The starting design was a nanobody of 122 residues, set against the glutaredoxin-like domain (DUF836) of Corynebacterium kutscheri.

Target sequence: MQHIVELMVRETCGSCKRIAEQIRPVIKQYNAIFIIRDVDLDPALSSEFGDRVPVIVVDGEEFACWEVDNNELAQALL

Starting nanobody: QVQLQESGGGLVQAGGSLRLSCAASGNTSRILYTGWYRQAPGKERELVAGIDNDGDTNYADSVKGRFTISRDNAKNTVYLQMNSLKPEDTAVYYCAVLVNSRSGVLREPDYWGQGTQVTVSS

Computed backbone of the complex, before any changes:
């Protein structure tokens, strides 16, 4: 089963870049698709996620926000 | 609104090479990610290789070091160079894309090509 990991970000989010670089190696290791989406470019994403970026979504379900444990993420990508 | 056309499949002896092409047309500026997938008889479709708008790539472990994905933005075409082919690589290969035009979160690729058969004889 192919996993899709989305990271919801915005330009004003200082920690968003840090989280993206933190999780990218795990995503590559498990051959998942990694998509970074700027919530300010999509009204639905802004409404759902904008106050809580960075948000990590795995296969359409919110996995974590603000911080993430790479070991837990790896388990979700098995 | 995005159309994908695969080409380059065929019959090849083990150890040989093929290059697959995925030409995109339509609203291609909305593409976020292009992936090559394959499906062998009786198996689930699996991601083989993908490339995002930043040029970052990912590969299935079974193809690392043998397959290379690349993109020509001027032609809206993504390539899969397949070297050192093995009988286990025999499958229908599909290209698929994720686009940014839908609301909500992503669960699967938005558009798929029709597929191209790759057959590797021993």
């Amino acid at each position: 089963m192919q996993h899709i990991v989305e990271l919801m970000v915005r330009e004003t989010c200082g920690s968003c870049k840090r989280i993206a670089e933190q999780i990218r190696p795990v995503i590559k290791q498990y051959n998942a698709i990694f998509i970074i989406r700027d919530v300010d470019l999509d009204p639905a994403l802004s409404s759902e996620f904008g106050d809580r970026v960075p948000v990590i979504v795995v296969d359409g379900e919110e996995f974590a926000c603000w911080e993430v444990d790479n070991n837990e993420l790896a388990q979700a990508l098995l | 609104q995005v159309q994908l056309q695969e080409s380059g499949g065929g019959l090849v002896q083990a150890g040989g090479s093929l290059r697959l092409s995925c030409a995109a047309s339509g609203n291609t500026s909305r593409i976020l990610y292009t992936g090559w997938y394959r499906q062998a008889p009786g198996k689930e479709r699996e991601l083989v290789a993908g490339i995002d708008n930043d040029g970052d790539t990912n590969y299935a472990d079974s193809v690392k070091g043998r397959f290379t994905i690349s993109r020509d933005n001027a032609k809206n075409t993504v390539y899969l160079q397949m070297n050192s082919l093995k009988p286990e690589d025999t499958a229908v290969y599909y290209c698929a894309v994720l686009v940014n035009s839908r609301s909500g979160v992503l669960r699967e690729p938005d558009y798929w090509g029709q597929g191209t058969q790759v057959t590797v004889s021993s």

Every structure and every effect on binding described here was computed by a predictive model, not measured. Residues are numbered sequentially along each chain, not by an antibody scheme.

The nanobody lay across the target's strands. Its L32 and Y33 in CDR1 and L98 in CDR3 covered a hydrophobic patch formed by target I4, I33 and I35. Further along CDR3, V105 nestled against target F49, V57 and G60, while the backbone on either side hydrogen-bonded to target R37, E6 and G60. In CDR2, D56 formed a salt bridge with target R24, and N58 a hydrogen bond with target N31.

The first step was E108→G, at a CDR3 glutamate that only grazed target I4. Scoring this substitution suggested far better binding, and it was kept. Glycine was just as marginal a contact, but the backbone of binder T57 gained a hydrogen bond to target K28, and binder L106 settled against target R37. Removing the charge or freeing the backbone may have let the nanobody seat itself better.

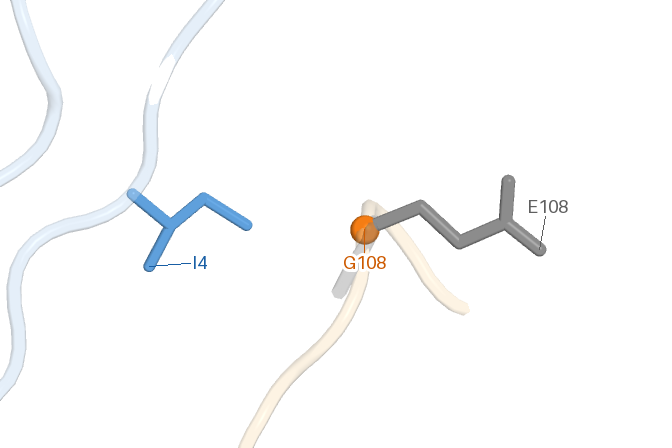
E108→G beside target I4, with the old side chain in gray, the new residue in orange and the target's residues in blue. Only one of the repeated predictions is pictured each time, with dashes for its possible hydrogen bonds; a bond that most other predictions lack is treated as absent in the text.

Next came V105→T, at the CDR3 valine resting on target F49, V57 and G60. Upon this substitution, the complex was predicted to form less readily, so valine stayed. Threonine reached the same residues. It has nearly the shape of valine but replaces a methyl with a hydroxyl, which is probably costly to bury among nonpolar neighbors.

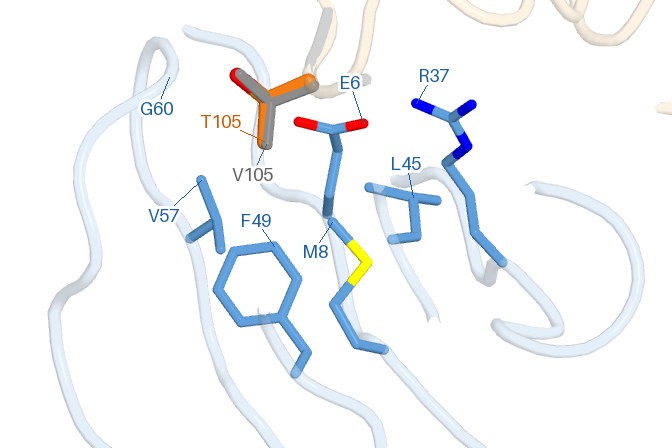
V105→T among target residues including M8, F49, V57 and G60.

D52→F/R102→D changed a CDR2 aspartate that brushed target F34 and a CDR3 arginine that brushed target D42. When assessed, the variant was predicted to bind more strongly than the best design so far, and both substitutions were carried forward. F52 lay against target I33 and I35, while binder Y33 left I35 and hydrogen-bonded to target Q2. D102 sat near the like charge of target D42, normally a liability. The added hydrophobic contact may have helped, but neither substitution was tested alone.

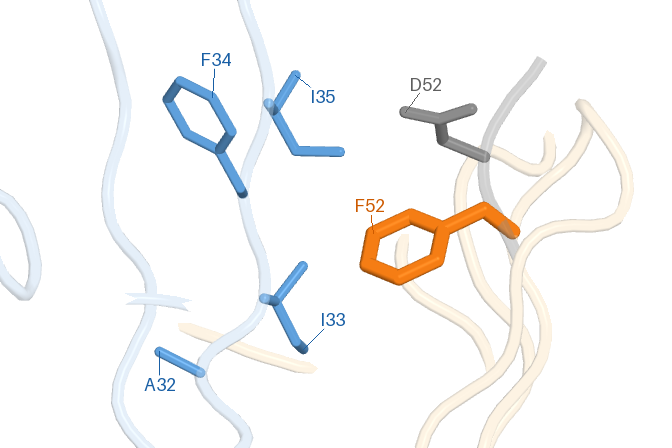
D52→F beside target A32, I33, F34 and I35.

F52→S/N53→R removed that phenylalanine from target I33 and I35 and changed its CDR2 neighbor, which had no lasting contact. When modeled, the pair appeared to leave binding about the same, and it was not adopted. S52 only skimmed target F34, R53 found no steady partner, and binder Y33 returned to target I35. The ring at 52 therefore seemed dispensable, perhaps because Y33 could cover for it.

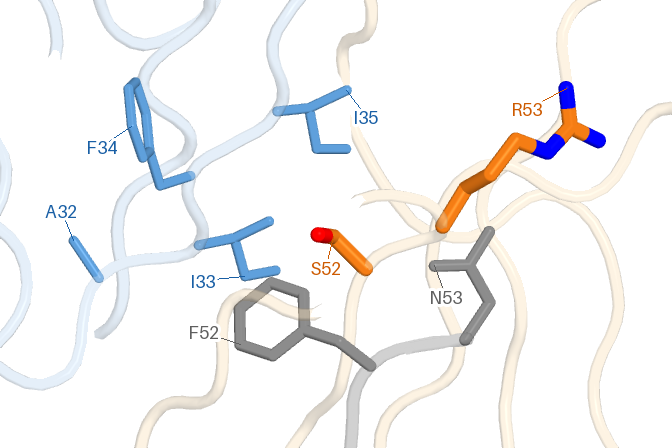
F52→S/N53→R, shown with target A32 through I35.

V105→T was then tried on the design carrying F52 and D102, where the valine still met target F49, V57 and G60. Scoring suggested far poorer binding, and the substitution was dropped. This time threonine lost that packing and made only glancing contact with target E6 and R37, consistent with a hydrophobic site that accepts a hydroxyl poorly.

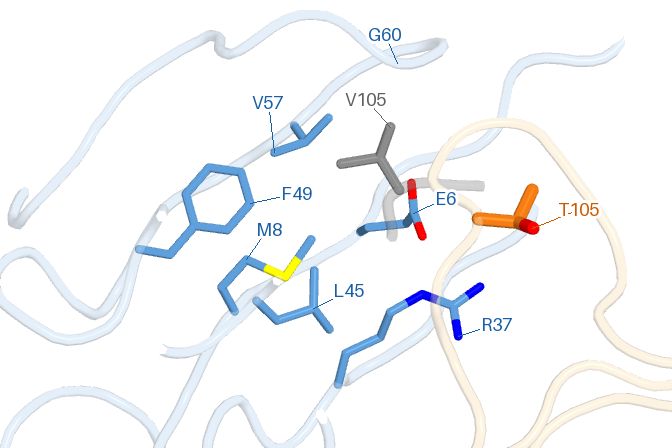
V105→T with target E6, R37, F49, V57 and G60 around it.

L98→M altered the CDR3 leucine that spanned target I4, I33 and I35. With this substitution, the complex was expected to form far less readily, and leucine was retained. Methionine held only target I4, and binder Y33 and Y37 lost their hydrogen bonds to target Q2. In this setting the branched leucine apparently fitted the patch better, and contacts gained elsewhere did not compensate.

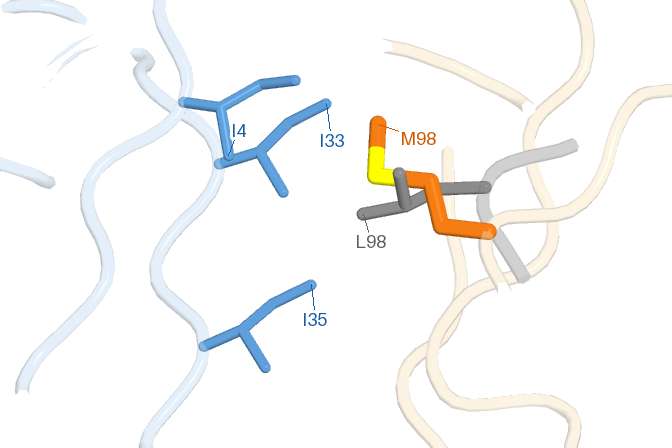
L98→M at target I4, I33 and I35.

N53→R/V105→T combined a change at the unengaged CDR2 asparagine with one at the valine on target F49, V57 and G60. The variant was computed to bind far less strongly than the best design so far and was set aside. It could not be placed reliably on the target, so no contacts could be read. The earlier steps made T105 the likelier cause.

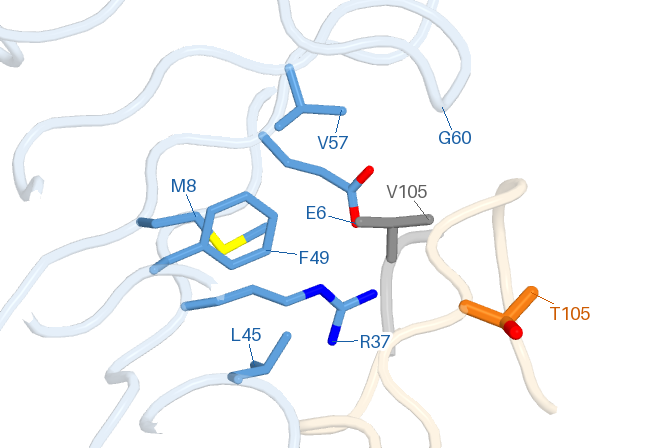
V105→T at the site lined by target M8, L45, F49 and V57.

L98→M/V105→T changed both the leucine on target I4, I33 and I35 and the valine on target F49, V57 and G60. In the model, this appeared to impair binding severely, and the pair was rejected. Again no dependable bound arrangement emerged. Each substitution had been unfavorable alone in this design, and neither rescued the other.

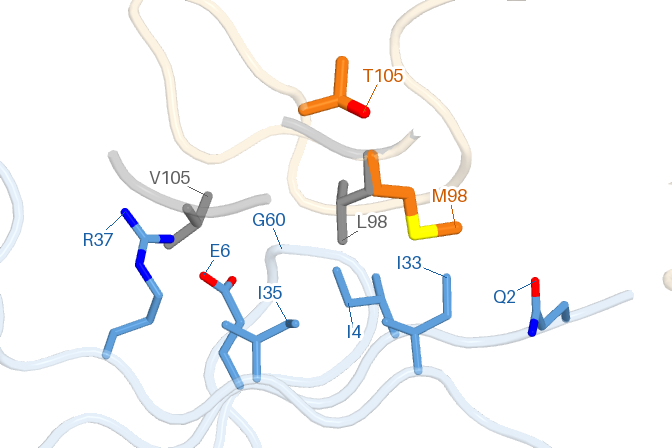
L98→M/V105→T laid onto the earlier design's pose, near target I4, I33, I35 and G60.

S103→I replaced a CDR3 serine at the edge of target D42. Scoring pointed to much poorer binding, so serine remained. Isoleucine merely brushed target A44. The backbone of binder G104 lost its hydrogen bond to target D42, while that of S101 gained one to target R37. A bulky, beta-branched residue may have reshaped the loop without finding a surface to cover.

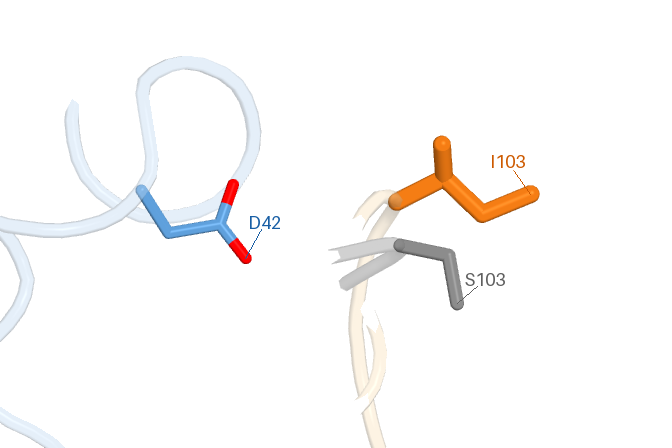
S103→I next to target D42.

F52→S/L98→M changed two binder residues that shared target I33 and I35, with the leucine also reaching I4. Upon these substitutions, the complex was predicted to form more readily, and this became the best design so far. S52 lightly touched target F34 and I35, and M98 rested on target I4. Meanwhile binder Y33 gained contact with target I35, binder L47 with target I33, and binder L32 with target R37.

The same methionine had been strongly unfavorable alongside F52, so its effect depended on position 52. The small serine plausibly left room for Y33 to cover what methionine had vacated. A substitution that fails in one background can be worth retesting in another.

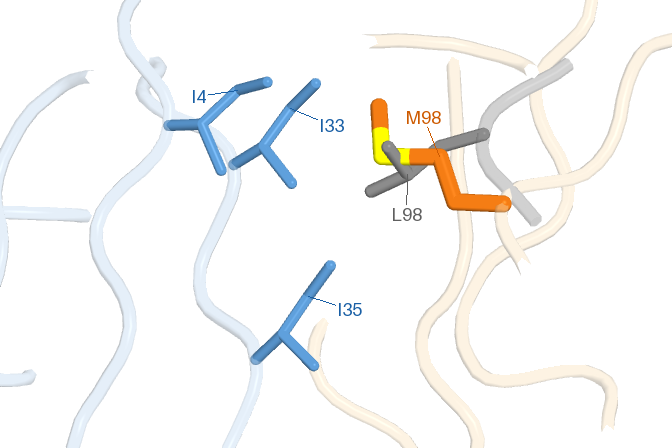
L98→M, shown against target I4, I33 and I35.

N58→K lengthened a CDR2 side chain that lay on target A32 and I33. On assessment, the variant was predicted to bind less strongly than the best design so far and was not kept. Lysine reached target Q2, N31 and I33 and hydrogen-bonded to N31, but the binder's framework residues D61 and K64 lost their own bonds to N31. The new bonds seemingly displaced a better arrangement.

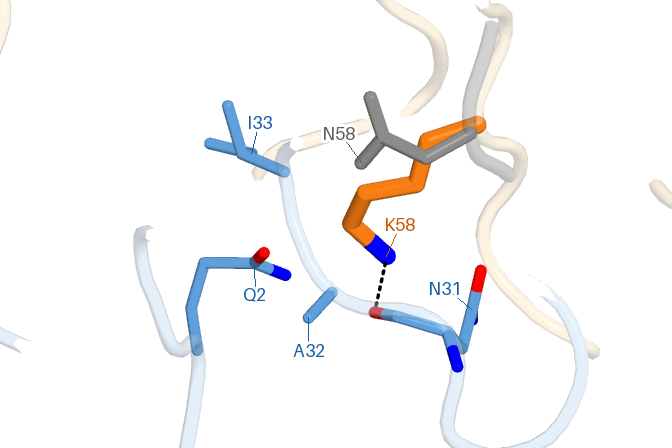
N58→K among target Q2, N31, A32 and I33.

L32→Y/D54→Y replaced a CDR1 leucine resting on target R37 and a CDR2 aspartate just within reach of target I36. Modeled together, the substitutions appeared to impair binding and were discarded. Y32 covered target I35 and R37, and Y54 leaned on target I36. Contact had increased, so the contacts did not explain the loss.

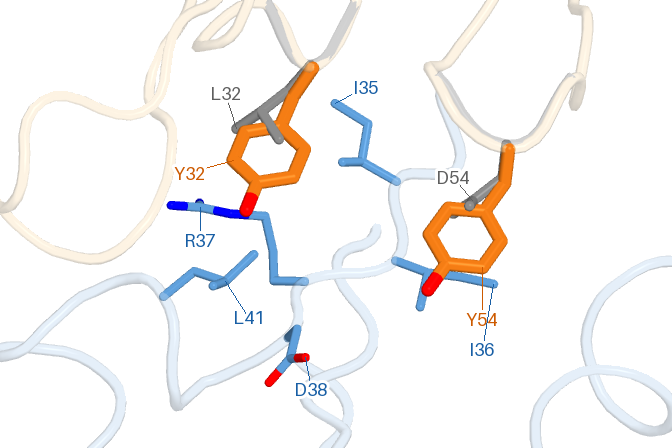
L32→Y/D54→Y along target I35, I36 and R37.

Y33→V shrank the CDR1 tyrosine covering target I33 and I35. Scoring suggested poorer binding, and tyrosine stayed. Valine still touched both isoleucines, but amid several nearby shifts binder L106 lost its hold on target I35. The larger ring probably filled this part of the interface more completely.

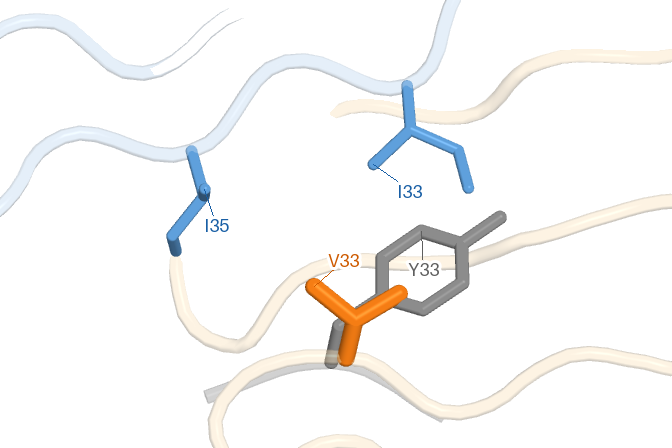
Y33→V over target I33 and I35.

L106→V shortened a CDR3 leucine that lay against target E6, I35 and R37 and bonded to E6 through its backbone. After this substitution, the complex was expected to form about as readily, and leucine was left in place. Valine gave up target I35 and R37 but kept both the packing and the hydrogen bond at E6, which may be what mattered most here.

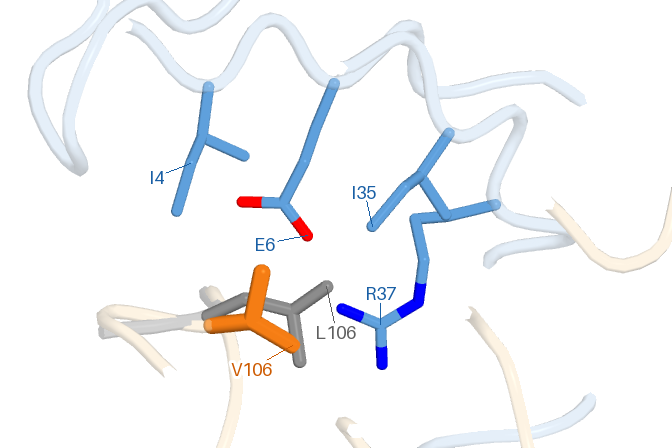
L106→V near target I4, E6, I35 and R37.

N53→S/S103→R changed the CDR2 asparagine that lacked a steady partner and the CDR3 serine bordering target D42 and A44. The variant was predicted to bind about as strongly as the best design so far and was not taken forward. S53 stayed unengaged, and R103 remained peripheral, forming no salt bridge with target D42. Size alone was thus unlikely to explain the earlier result with isoleucine at 103.

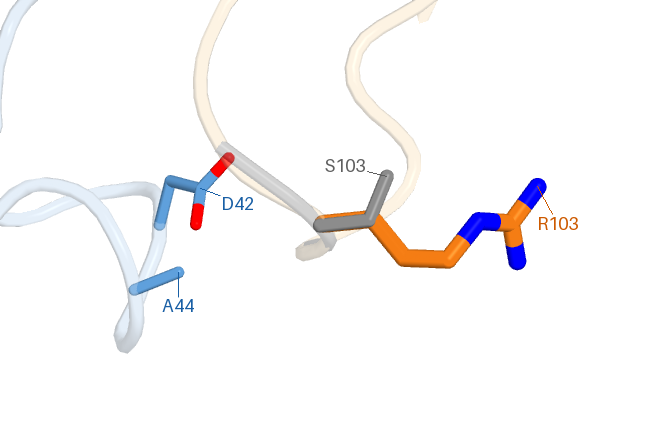
S103→R beside target D42 and A44.

S52→I/N58→A altered two CDR2 residues, the serine skimming target F34 and I35 and the asparagine on target A32 and I33. Modeling indicated greatly impaired binding, and neither was kept. I52 pressed on target I35, while A58 hardly reached target N31 and A32. Binder Y33 lost target I35, D56 its packing on target R24, and T57 a hydrogen bond to target K28. Crowding at 52, lost support at 58, or both could have been responsible.

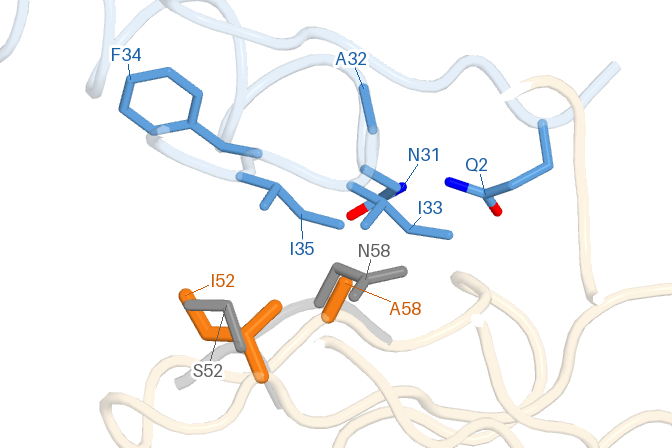
S52→I/N58→A with target Q2 and N31 through I35.

R107→K exchanged a CDR3 arginine that had only faint contact with target I4 and G60. Scoring suggested essentially unchanged binding, so arginine stayed. Lysine kept the positive charge and still grazed target I4, so the interface probably had little to gain or lose.

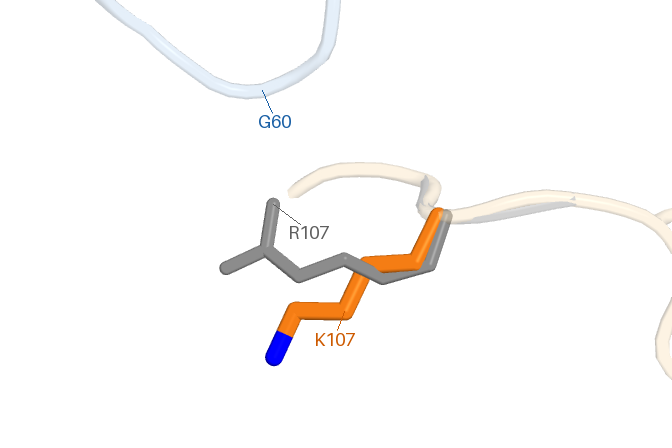
R107→K near target G60.

Y59→T replaced a CDR2 tyrosine on the fringe of target N31. Upon substitution, the complex was predicted to form about as readily, and tyrosine was retained. The T59 backbone hydrogen-bonded to target N31 while binder D61 and K64 let go of it, apparently an even trade.

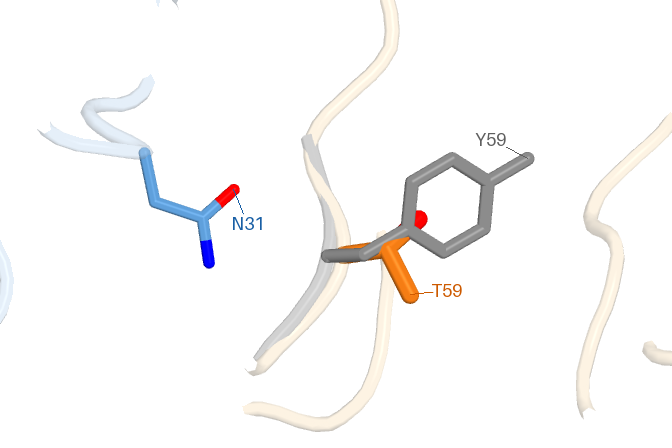
Y59→T beside target N31.

S52→E/D102→F changed the serine near target F34 and I35 and the aspartate that rested on target P43, close to D42. The variant was computed to bind far less strongly than the best design so far and was rejected. E52 only brushed target F34 through I36, and F102 only brushed target L41 through A44. Binder D56 gained a salt bridge to target K28, but CDR2 lost packing on target R24 and A32 and a hydrogen bond from T57. A charge beside the hydrophobic patch, or the looser fit at 102, may have outweighed any relief from repulsion.

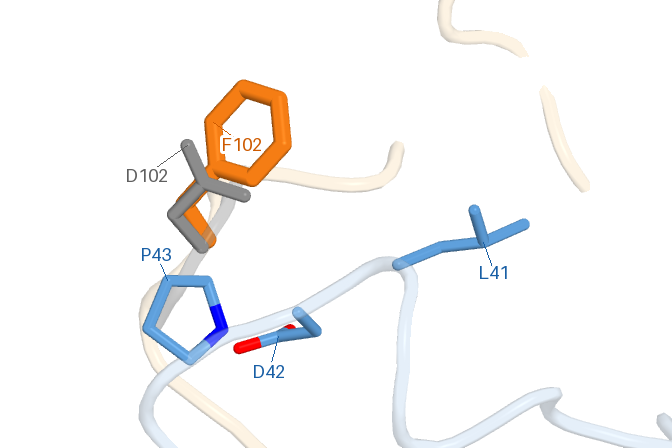
D102→F next to target L41, D42 and P43.

The best design overall was the one reached with F52→S/L98→M. It differed from the start by D52→S/L98→M/R102→D/E108→G and was predicted to bind far better, with a confidently modeled interface.

Final nanobody: QVQLQESGGGLVQAGGSLRLSCAASGNTSRILYTGWYRQAPGKERELVAGISNDGDTNYADSVKGRFTISRDNAKNTVYLQMNSLKPEDTAVYYCAVMVNSDSGVLRGPDYWGQGTQVTVSS

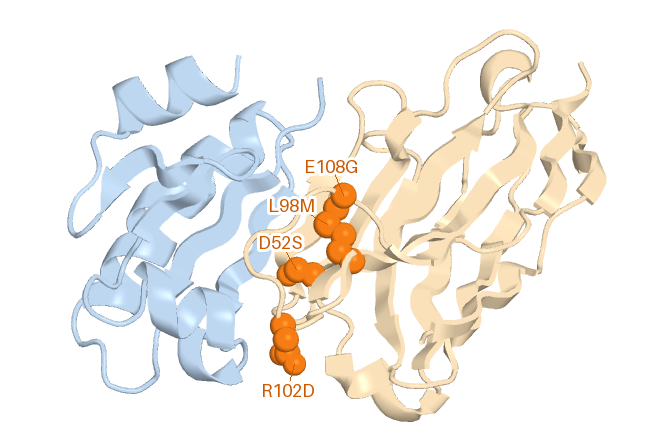
The whole final complex, with the target in pale blue, the binder in pale orange and the side chains that differ from the start as orange spheres.

Against this target, the predictions favor a nonpolar valine at binder position 105, facing target F49, V57 and G60. On either side, the backbone of G104 bonds to target R37 and D42, and that of residue 106, which can be leucine or valine, bonds to target E6. They favor covering target I4, I33 and I35 with side chains chosen as a group: aromatic Y33, framework L47, and M98 paired with a small serine at 52. They also favor glycine at 108 and an intact polar rim, where binder D56 meets target R24, T57 meets target K28, N58 lies on target A32 and I33, and D61 and K64 bond to target N31. Binder positions 53, 59 and 107 appear more forgiving, and D102 is tolerated near target D42, though its own contribution was never isolated.

The predictions argue against threonine at 105, isoleucine at 103, lysine at 58, a smaller side chain at 33, and M98 combined with F52. The paired tyrosines at 32 and 54 and the pairs carrying isoleucine or glutamate at 52 are also best avoided. Any new contact needs to be weighed against what it displaces.